The target is a STAS domain-containing protein from Gammaproteobacteria. Its site combines a helix, neighboring loops and strand residues, and the binder is an antibody Fv with a heavy and a light chain.

Target sequence: MSGARIVKRQQDELRVEGDLVFETVGPLLSEGVSLFGGGSRITIDLAGVGAIDSAGVALLLEWLSRARERGCSIAFRDVPDALWRIARLSNLDSLLPVAD

Starting Fv: VH: EVQLQESGPSLVKPSQTLSLTCSVTGDSNTNVKSSWIRKFPGNKLEYMGYIFSEDNTNYHPSLKSRISITRDTSKNQYYLQLNSVTTEDTATYYCARGQLRYWGQGTSVTVSS VL: DIVLTQSPATLSVTPGDSVSLSCRASQSVDMFLHWYQQKSHESPRLLIKYATYLRSGIPSRFSGSGSGTDFTLSINSVETEDFGMYFCQQSESDPKTFGGGTKLEIK

Folding the sequences together gives this model.
Amino acid sequence: MSGARIVKRQQDELRVEGDLVFETVGPLLSEGVSLFGGGSRITIDLAGVGAIDSAGVALLLEWLSRARERGCSIAFRDVPDALWRIARLSNLDSLLPVAD
Amino acid sequence: EVQLQESGPSLVKPSQTLSLTCSVTGDSNTNVKSSWIRKFPGNKLEYMGYIFSEDNTNYHPSLKSRISITRDTSKNQYYLQLNSVTTEDTATYYCARGQLRYWGQGTSVTVSS
Amino acid sequence: DIVLTQSPATLSVTPGDSVSLSCRASQSVDMFLHWYQQKSHESPRLLIKYATYLRSGIPSRFSGSGSGTDFTLSINSVETEDFGMYFCQQSESDPKTFGGGTKLEIK
């Protein structure tokens, strides 16, 4: 059970499962973007994320950029403490919209 | 809606093993941090540990030698096993998920002869 | 272990009063401080994550502030449903620890 994946849970809710690290984030970028529809609001649940490095933070930021280009609003739920720590070290934590 | 329910014995004798089950509904029992917390008489809370996956568990250092947290994803359940209990393990035990967003109702366990 | 000291231990108020509950950490926990409510015969309920992020569904009269070592949970205009225990919890450092709680009770 290795590799990271995106699981569609409801119409506007996705869950990320697995590690968000350099080795796993490449395929996730395009997979996530393919789900960003114009005019939609999507919650991305991170409760299933395991290990994280700076590539994981970069993925979330790139998803935000691509979602904006497509007229899609995304926000993150259950962001892991480790991801927050990495984002704060780079002063990027304020850029991560949090879902209620 | 995610719901959690603890089950297991309410009375355990000293030196025996305490075994509790957390049943999860409204979410899958896949790789999500699934925790056990206990509340002692006197309202003191202790975070006992979690399971994320079979290869990713974390236990309170004082319990590490006698605690095991496991799961059965086909039953959507996870479990607490605490070996060699003493009266100091008397507490209300809670299961929790989603970085403690969701809690079970709690189950009272007394360790007594 | 990071010790969380909550004060006061008991706070007696009349509905409509505004209150502040304190949580002080023995060393910095940065923003990784969370607040829970526990009413009689109920399990804990998450109110606030990361010092300031109010959980969806929690009334806006609840708010959190602070970072580092000093944190405050504020309740603006206490309602009868708010009485019970309040706990802080840190996730900066293992083992994760809870404060001793503040009991909010009717005067």
């Amino acid at each position: 059970m290795s590799g990271a994946r995106i699981v569609k849970r409801q119409q506007d809710e996705l869950r990320v499962e697995g590690d968000l690290v350099f080795e796993t984030v490449g395929p996730l970028l395009s997979e996530g973007v393919s789900l960003f529809g114009g005019g939609s609001r999507i919650t991305i649940d991170l409760a299933g994320v395991g290990a994280i490095d700076s590539a994981g933070v970069a993925l979330l930021l790139e998803w935000l950029s691509r979602a904006r280009e497509r007229g899609c609003s995304i926000a993150f739920r259950d962001v892991p403490d480790a991801l927050w720590r990495i984002a704060r070290l780079s002063n990027l934590d304020s850029l991560l919209p949090v879902a209620d | 809606e995610v719901q959690l329910q603890e089950s297991g014995p309410s009375l355990v004798k000293p030196s025996q093993t305490l075994s509790l089950t957390c049943s999860v509904t409204g979410d899958s029992n896949t790789n999500v941090k699934s925790s056990w917390i206990r509340k002692f008489p006197g309202n003191k809370l202790e975070y006992m540990g979690y399971i994320f996956s079979e290869d990713n568990t974390n236990y309170h250092p004082s319990l590490k030698s006698r605690i095991s947290i496991t799961r059965d994803t086909s039953k959507n359940q996870y479990y607490l096993q605490l070996n060699s209990v003493t009266t100091e393990d008397t507490a209300t035990y809670y299961c929790a998920r989603g970085q403690l967003r969701y809690w079970g109702q709690g189950t009272s366990v007394t360790v007594s002869s | 272990d990071i010790v969380l000291t909550q004060s006061p231990a008991t706070l007696s108020v009349t509905p409509g009063d505004s209150v502040s509950l304190s949580c002080r950490a023995s060393q910095s926990v940065d923003m990784f401080l969370h607040w829970y409510q526990q009413k009689s015969h109920e399990s804990p309920r998450l109110l606030i994550k990361y010092a300031t992020y109010l959980r969806s569904g929690i009334p806006s009269r609840f708010s959190g502030s602070g970072s580092g070592t000093d944190f405050t949970l504020s309740i603006n205009s206490v309602e009868t449903e708010d009485f019970g225990m309040y706990f802080c919890q840190q996730s900066e450092s293992d083992p994760k620890t809870f404060g001793g709680g503040t009991k909010l009770e009717i005067k």

Residues are numbered sequentially along each chain, not by an antibody convention. All structures and changes in binding here are computed predictions, not experimental observations.

At the start, the light chain faces the target's helical Asp81, Trp84, Arg85 and Arg88. The heavy chain meets strand residues Arg9 and Arg15 and the loops around Gly48 and Asp78, with heavy Phe52 resting on target Gly48, Val49 and Gly50. Each mutant is built on the best design so far, the incumbent, and compared with it.

If light tyrosine 50 is changed to aspartate, predicted affinity falls sharply. This CDR-L2 tyrosine hydrogen-bonds to the target's Asp81 and Val79 backbone and lies against Trp84. The mutant has no reliable modelled pose, but aspartate presumably gives up the ring contact while bringing a like charge toward Asp81.

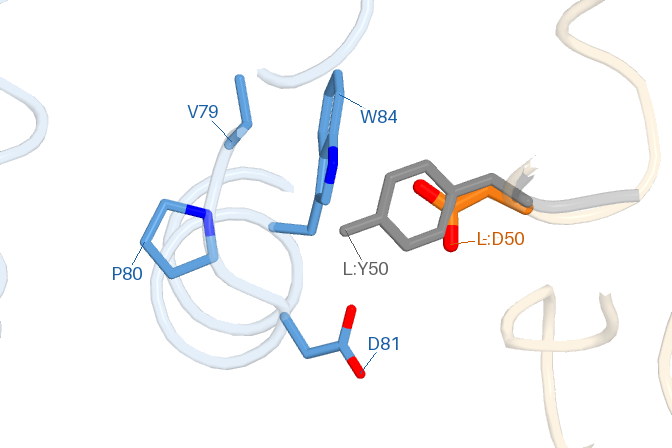
Light tyrosine 50 to aspartate beside target Val79, Pro80, Asp81 and Trp84, with the old side chain gray, the new one orange and target residues blue. Each close-up shows one of several predicted models, with close polar atoms joined by dashes; the text goes by what most predictions agree on, which may be fewer bonds.

Judged against the incumbent, heavy aspartate 27 to serine confers much weaker predicted binding. In CDR-H1, the aspartate forms salt bridges with target Arg9 and Arg15. The mutant cannot be placed with confidence, and the likely cause is that neutral serine cannot balance these arginines.

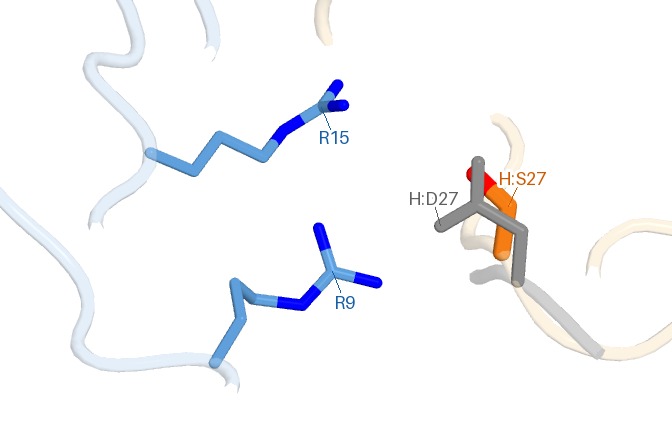
Heavy aspartate 27 to serine, with target Arg9 and Arg15.

According to the model, heavy asparagine 31 to isoleucine leaves binding essentially unaffected. The CDR-H1 asparagine only grazes target Ala47 and Gly48, and isoleucine brushes these and Glu17. Nearby, heavy Thr30 gains a hydrogen bond to target Arg15 without evident benefit. Asn31 stays.

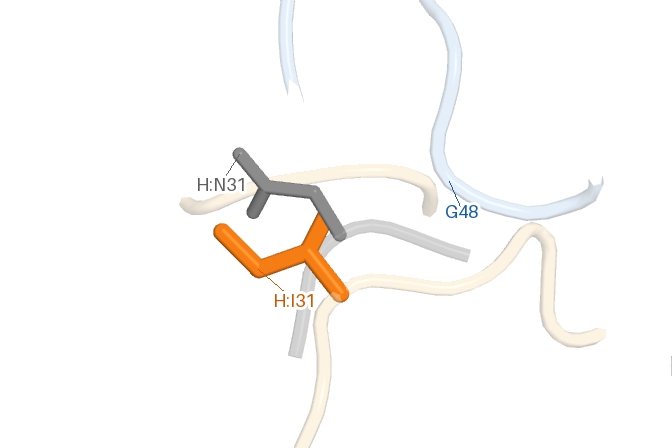
Heavy asparagine 31 to isoleucine, with target Gly48.

Against the incumbent, the heavy glutamine 99 to asparagine mutant loses on predicted affinity. From CDR-H3, glutamine hydrogen-bonds to the target backbone at Asp78 and Val79. Asparagine has the same amide on a side chain one carbon shorter, so it may fall short, although the mutant's pose is too uncertain to show this.

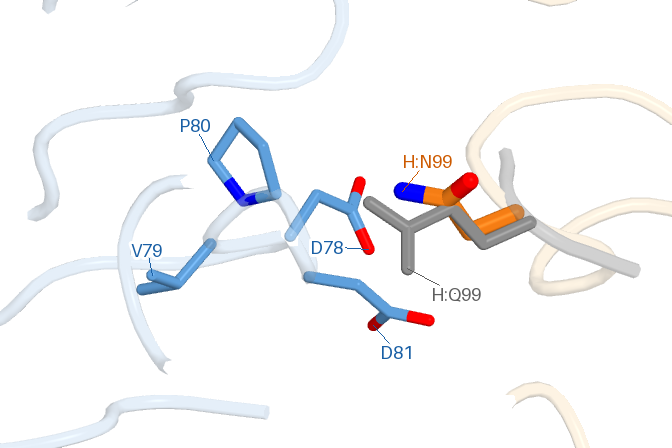
Heavy glutamine 99 to asparagine, with target Asp78, Val79, Pro80 and Asp81.

The light phenylalanine 32 to lysine mutant is expected to bind far less strongly. The CDR-L1 ring sits against Asp81, Trp84 and Arg85 on the target helix. No dependable pose emerges with lysine, which probably cannot replace that flat, nonpolar surface and would put positive charge near Arg85.

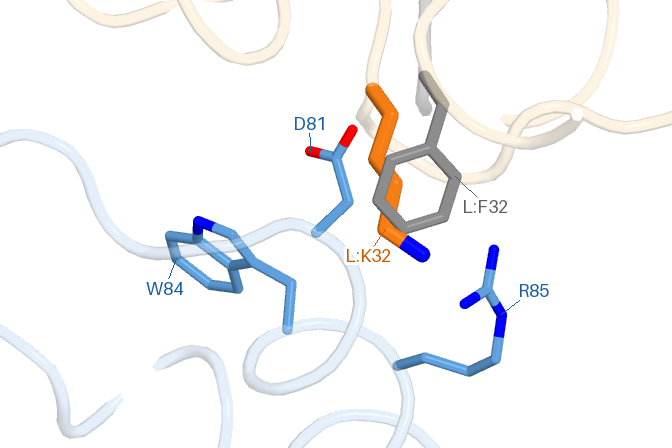
Light phenylalanine 32 to lysine, with target Asp81, Trp84 and Arg85.

For heavy valine 32 to tryptophan, the computed verdict is strongly detrimental. This CDR-H1 valine makes a small nonpolar contact with target Ala47. The mutant's placement is unresolved, and a reasonable inference is that the bulky indole does not fit the space valine fills.

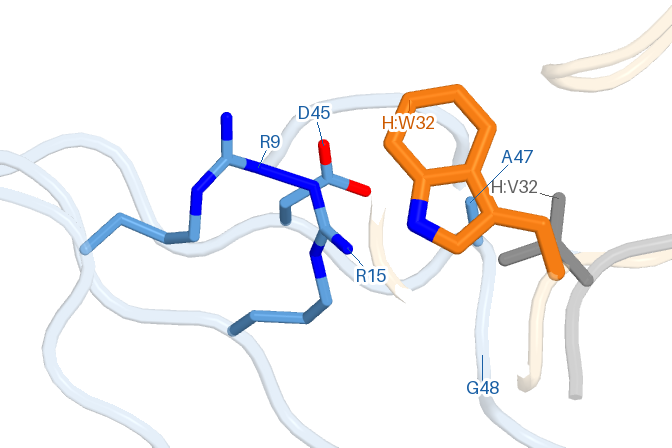
Heavy valine 32 to tryptophan, with target Arg9, Arg15, Asp45, Ala47 and Gly48.

With heavy asparagine 31 changed to tyrosine, affinity is predicted to decrease. The asparagine's light touch on target Ala47 and Gly48 gives way to an uncertain pose. Since isoleucine is tolerated here, the difficulty is more likely the size of the ring than the loss of the amide.

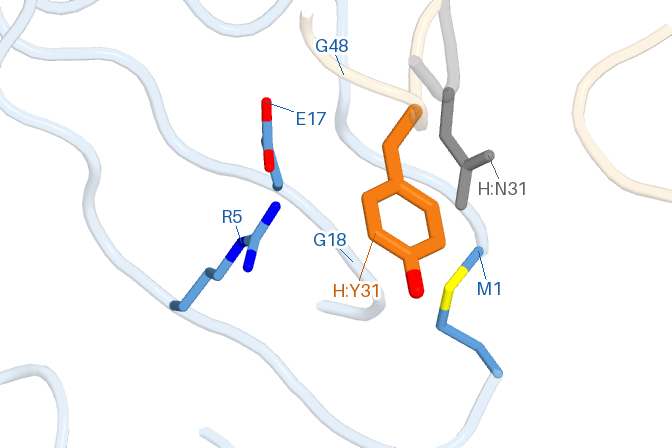
Heavy asparagine 31 to tyrosine, with target Met1, Arg5, Glu17, Gly18 and Gly48.

Compared with the incumbent, heavy serine 34 to glutamine greatly diminishes modelled binding. This CDR-H1 serine has no persistent contact with the target, and the mutant yields no trustworthy pose, so contacts do not explain the result. The longer side chain may disturb the antibody's own packing.

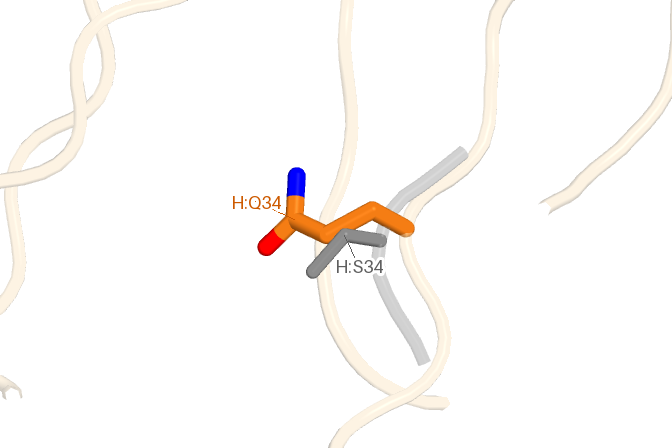
Heavy serine 34 to glutamine, with no target residue near enough to draw.

In the model, heavy arginine 101 to tyrosine decreases binding severely. The CDR-H3 arginine forms a salt bridge with target Asp78, which a neutral tyrosine cannot do. The mutant does not settle convincingly on the target, consistent with a need for positive charge beside this acidic loop residue.

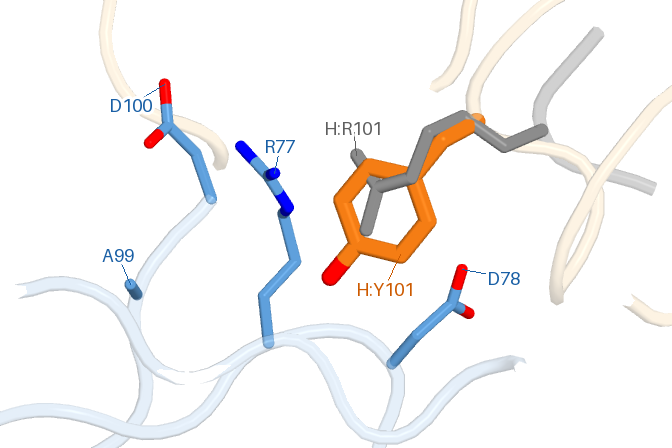
Heavy arginine 101 to tyrosine, with target Arg77, Asp78, Ala99 and Asp100.

The light methionine 31 to phenylalanine mutant beats the incumbent on predicted affinity. Both side chains reach from CDR-L1 to target Trp84 and Arg88, but a rigid ring plausibly fits better against their flat indole and guanidinium groups. Elsewhere, heavy Ser28 gains a hydrogen bond to target Arg15, and heavy Gln99 loses its bond to the Asp78 backbone. This mutant becomes the incumbent.

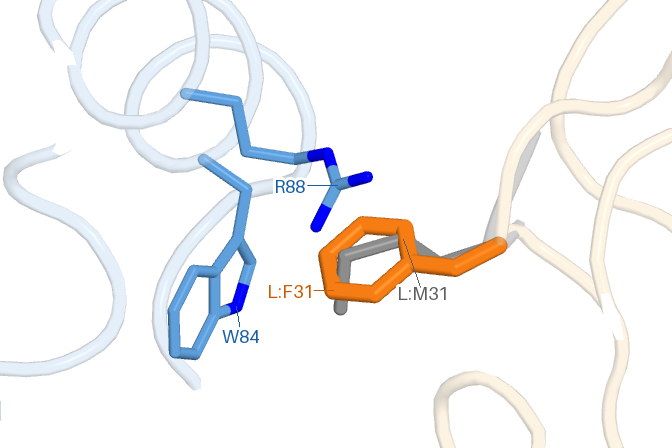
Light methionine 31 to phenylalanine, with target Trp84 and Arg88.

The heavy asparagine 29 to tyrosine mutant is expected to bind about as strongly as the incumbent. Neither residue holds a lasting target contact from this CDR-H1 position, and the bond between heavy Ser28 and target Arg15 disappears at little apparent cost. The change is not kept.

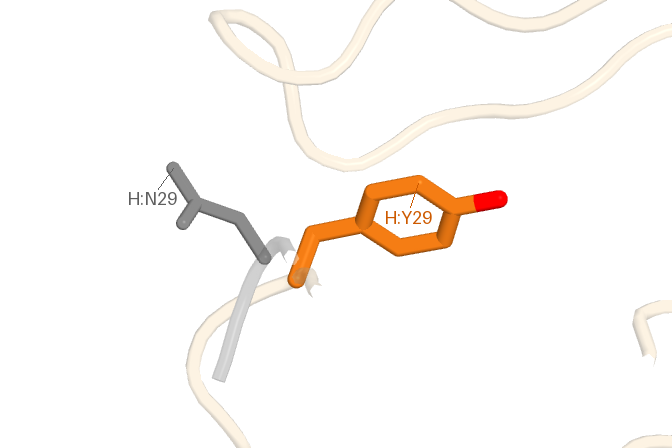
Heavy asparagine 29 to tyrosine, with no target residue near enough to draw.

For heavy arginine 101 to lysine, the computed verdict is beneficial. In the incumbent, arginine pairs with target Asp78 and also hydrogen-bonds to the backbone of target Asp100. Lysine keeps only the salt bridge, and heavy Ser28 loses its bond to Arg15, so the contacts do not account for the gain. Taken with the tyrosine mutant, this suggests that the position needs a positive charge but not arginine itself. Lys101 joins light Phe31 in the incumbent.

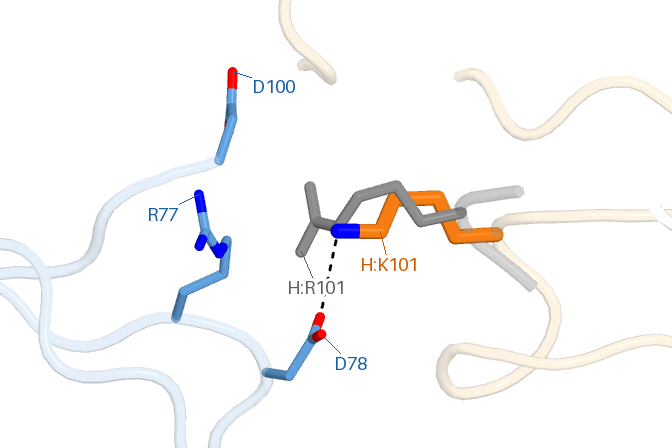
Heavy arginine 101 to lysine, with target Arg77, Asp78 and Asp100.

If heavy asparagine 29 is changed to phenylalanine, predicted affinity stays about level. Like the asparagine and the earlier tyrosine, this ring finds no stable partner on the target. Heavy Gln99 gains a hydrogen bond to the target's Asp81 backbone and heavy Lys101 a salt bridge with target Asp100, yet neither brings a net advantage. Asn29 remains.

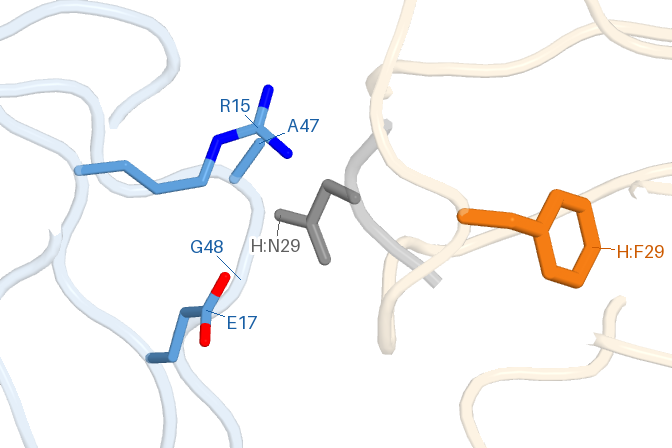
Heavy asparagine 29 to phenylalanine, with target Arg15, Glu17, Ala47 and Gly48.

Judged against the incumbent, heavy glycine 98 to threonine confers improved predicted binding. Glycine scarcely reaches target Asp78, whereas threonine rests against it, perhaps filling a gap and stiffening CDR-H3. Other contacts shift too: heavy Gln99 now lies against target Pro80, heavy Asn29 hydrogen-bonds to Arg9 and Arg15, and heavy Asp27 loses its salt bridge with Arg15. The benefit may therefore extend beyond the new side chain. Thr98 is carried forward.

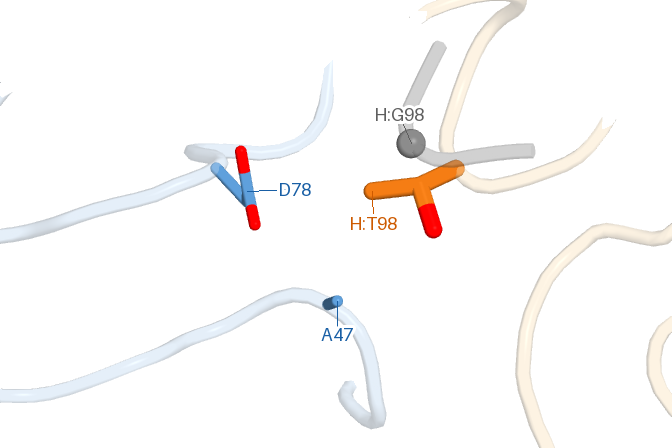
Heavy glycine 98 to threonine, with target Ala47 and Asp78.

According to the model, light phenylalanine 32 to tyrosine greatly decreases binding. Tyrosine retains the contacts with target Asp81, Trp84 and Arg85 and even adds a hydrogen bond to the Arg85 backbone, so the contacts offer no explanation. The hydroxyl may be costly to bury or may shift the ring. With the lysine result, this points to a preference for a nonpolar side chain, and Phe32 stays.

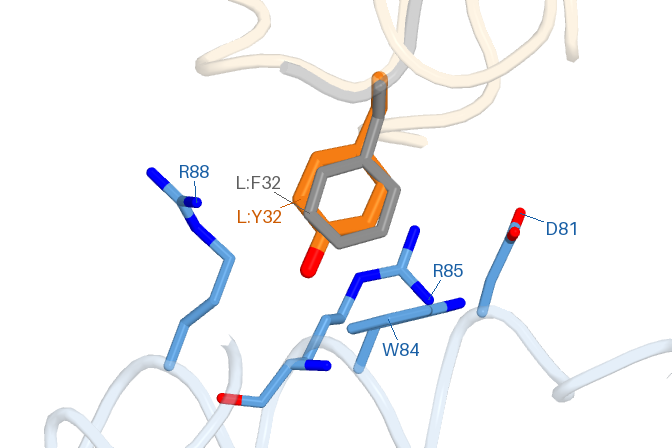
Light phenylalanine 32 to tyrosine, with target Asp81, Trp84, Arg85 and Arg88.

Against the incumbent, the light tyrosine 53 to histidine mutant roughly ties on predicted affinity. The CDR-L2 tyrosine lies on target Val98 in the starting design but has no regular contact in the incumbent, and histidine merely skims Val98. Light Asp30 gains close packing with target Arg88. The position appears peripheral, and the change is not kept.

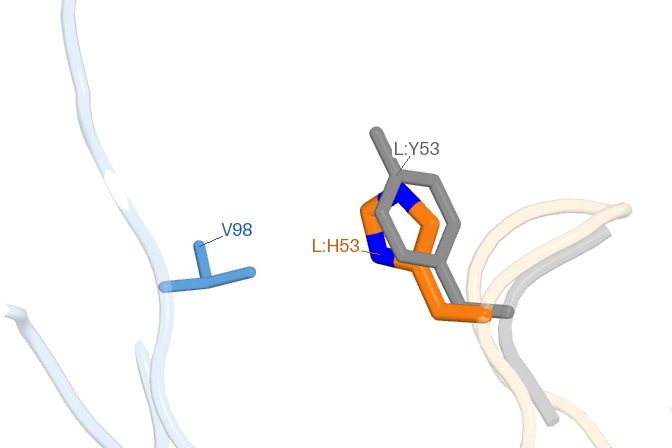
Light tyrosine 53 to histidine, with target Val98.

The best design overall combines light methionine 31 to phenylalanine, heavy arginine 101 to lysine and heavy glycine 98 to threonine. It is predicted to bind far better than the starting Fv, and its interface is modelled with confidence.

Final Fv: VH: EVQLQESGPSLVKPSQTLSLTCSVTGDSNTNVKSSWIRKFPGNKLEYMGYIFSEDNTNYHPSLKSRISITRDTSKNQYYLQLNSVTTEDTATYYCARTQLKYWGQGTSVTVSS VL: DIVLTQSPATLSVTPGDSVSLSCRASQSVDFFLHWYQQKSHESPRLLIKYATYLRSGIPSRFSGSGSGTDFTLSINSVETEDFGMYFCQQSESDPKTFGGGTKLEIK

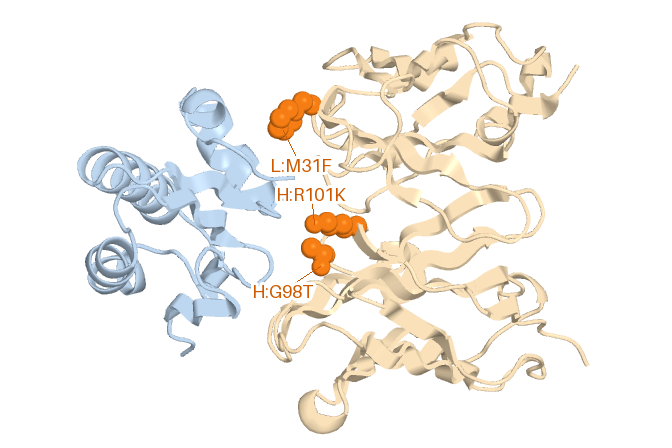
The whole final complex, with the target pale blue, the binder pale orange and the side chains that differ from the start as orange spheres.

For this target, the predictions favor aromatic rings against the helix: phenylalanine at light 31 on Trp84 and Arg88, phenylalanine at light 32 on Asp81, Trp84 and Arg85, and tyrosine at light 50, which adds hydrogen bonds to Asp81 and the Val79 backbone. Light Asp30, Ser91 and Glu92 supply polar contacts to the same helix and heavy Phe52 covers the Gly48 loop, though none of these is tested by a change.

Along the target's Asp78 loop, the predictions favor a compact threonine at heavy 98, the reach of glutamine at heavy 99, and a positive charge at heavy 101, where lysine finally pairs with target Asp78 and Asp100. Near target Arg9 and Arg15 they favor keeping heavy Asp27, with the caveat that it is tested only in the starting design and heavy Asn29 holds those arginines in the final one.

The changes to avoid, on these predictions, are a charge or hydroxyl at light 32, aspartate at light 50, a shorter amide at heavy 99, loss of charge at heavy 27 or 101, large rings at heavy 31 or 32, and a longer side chain at heavy 34.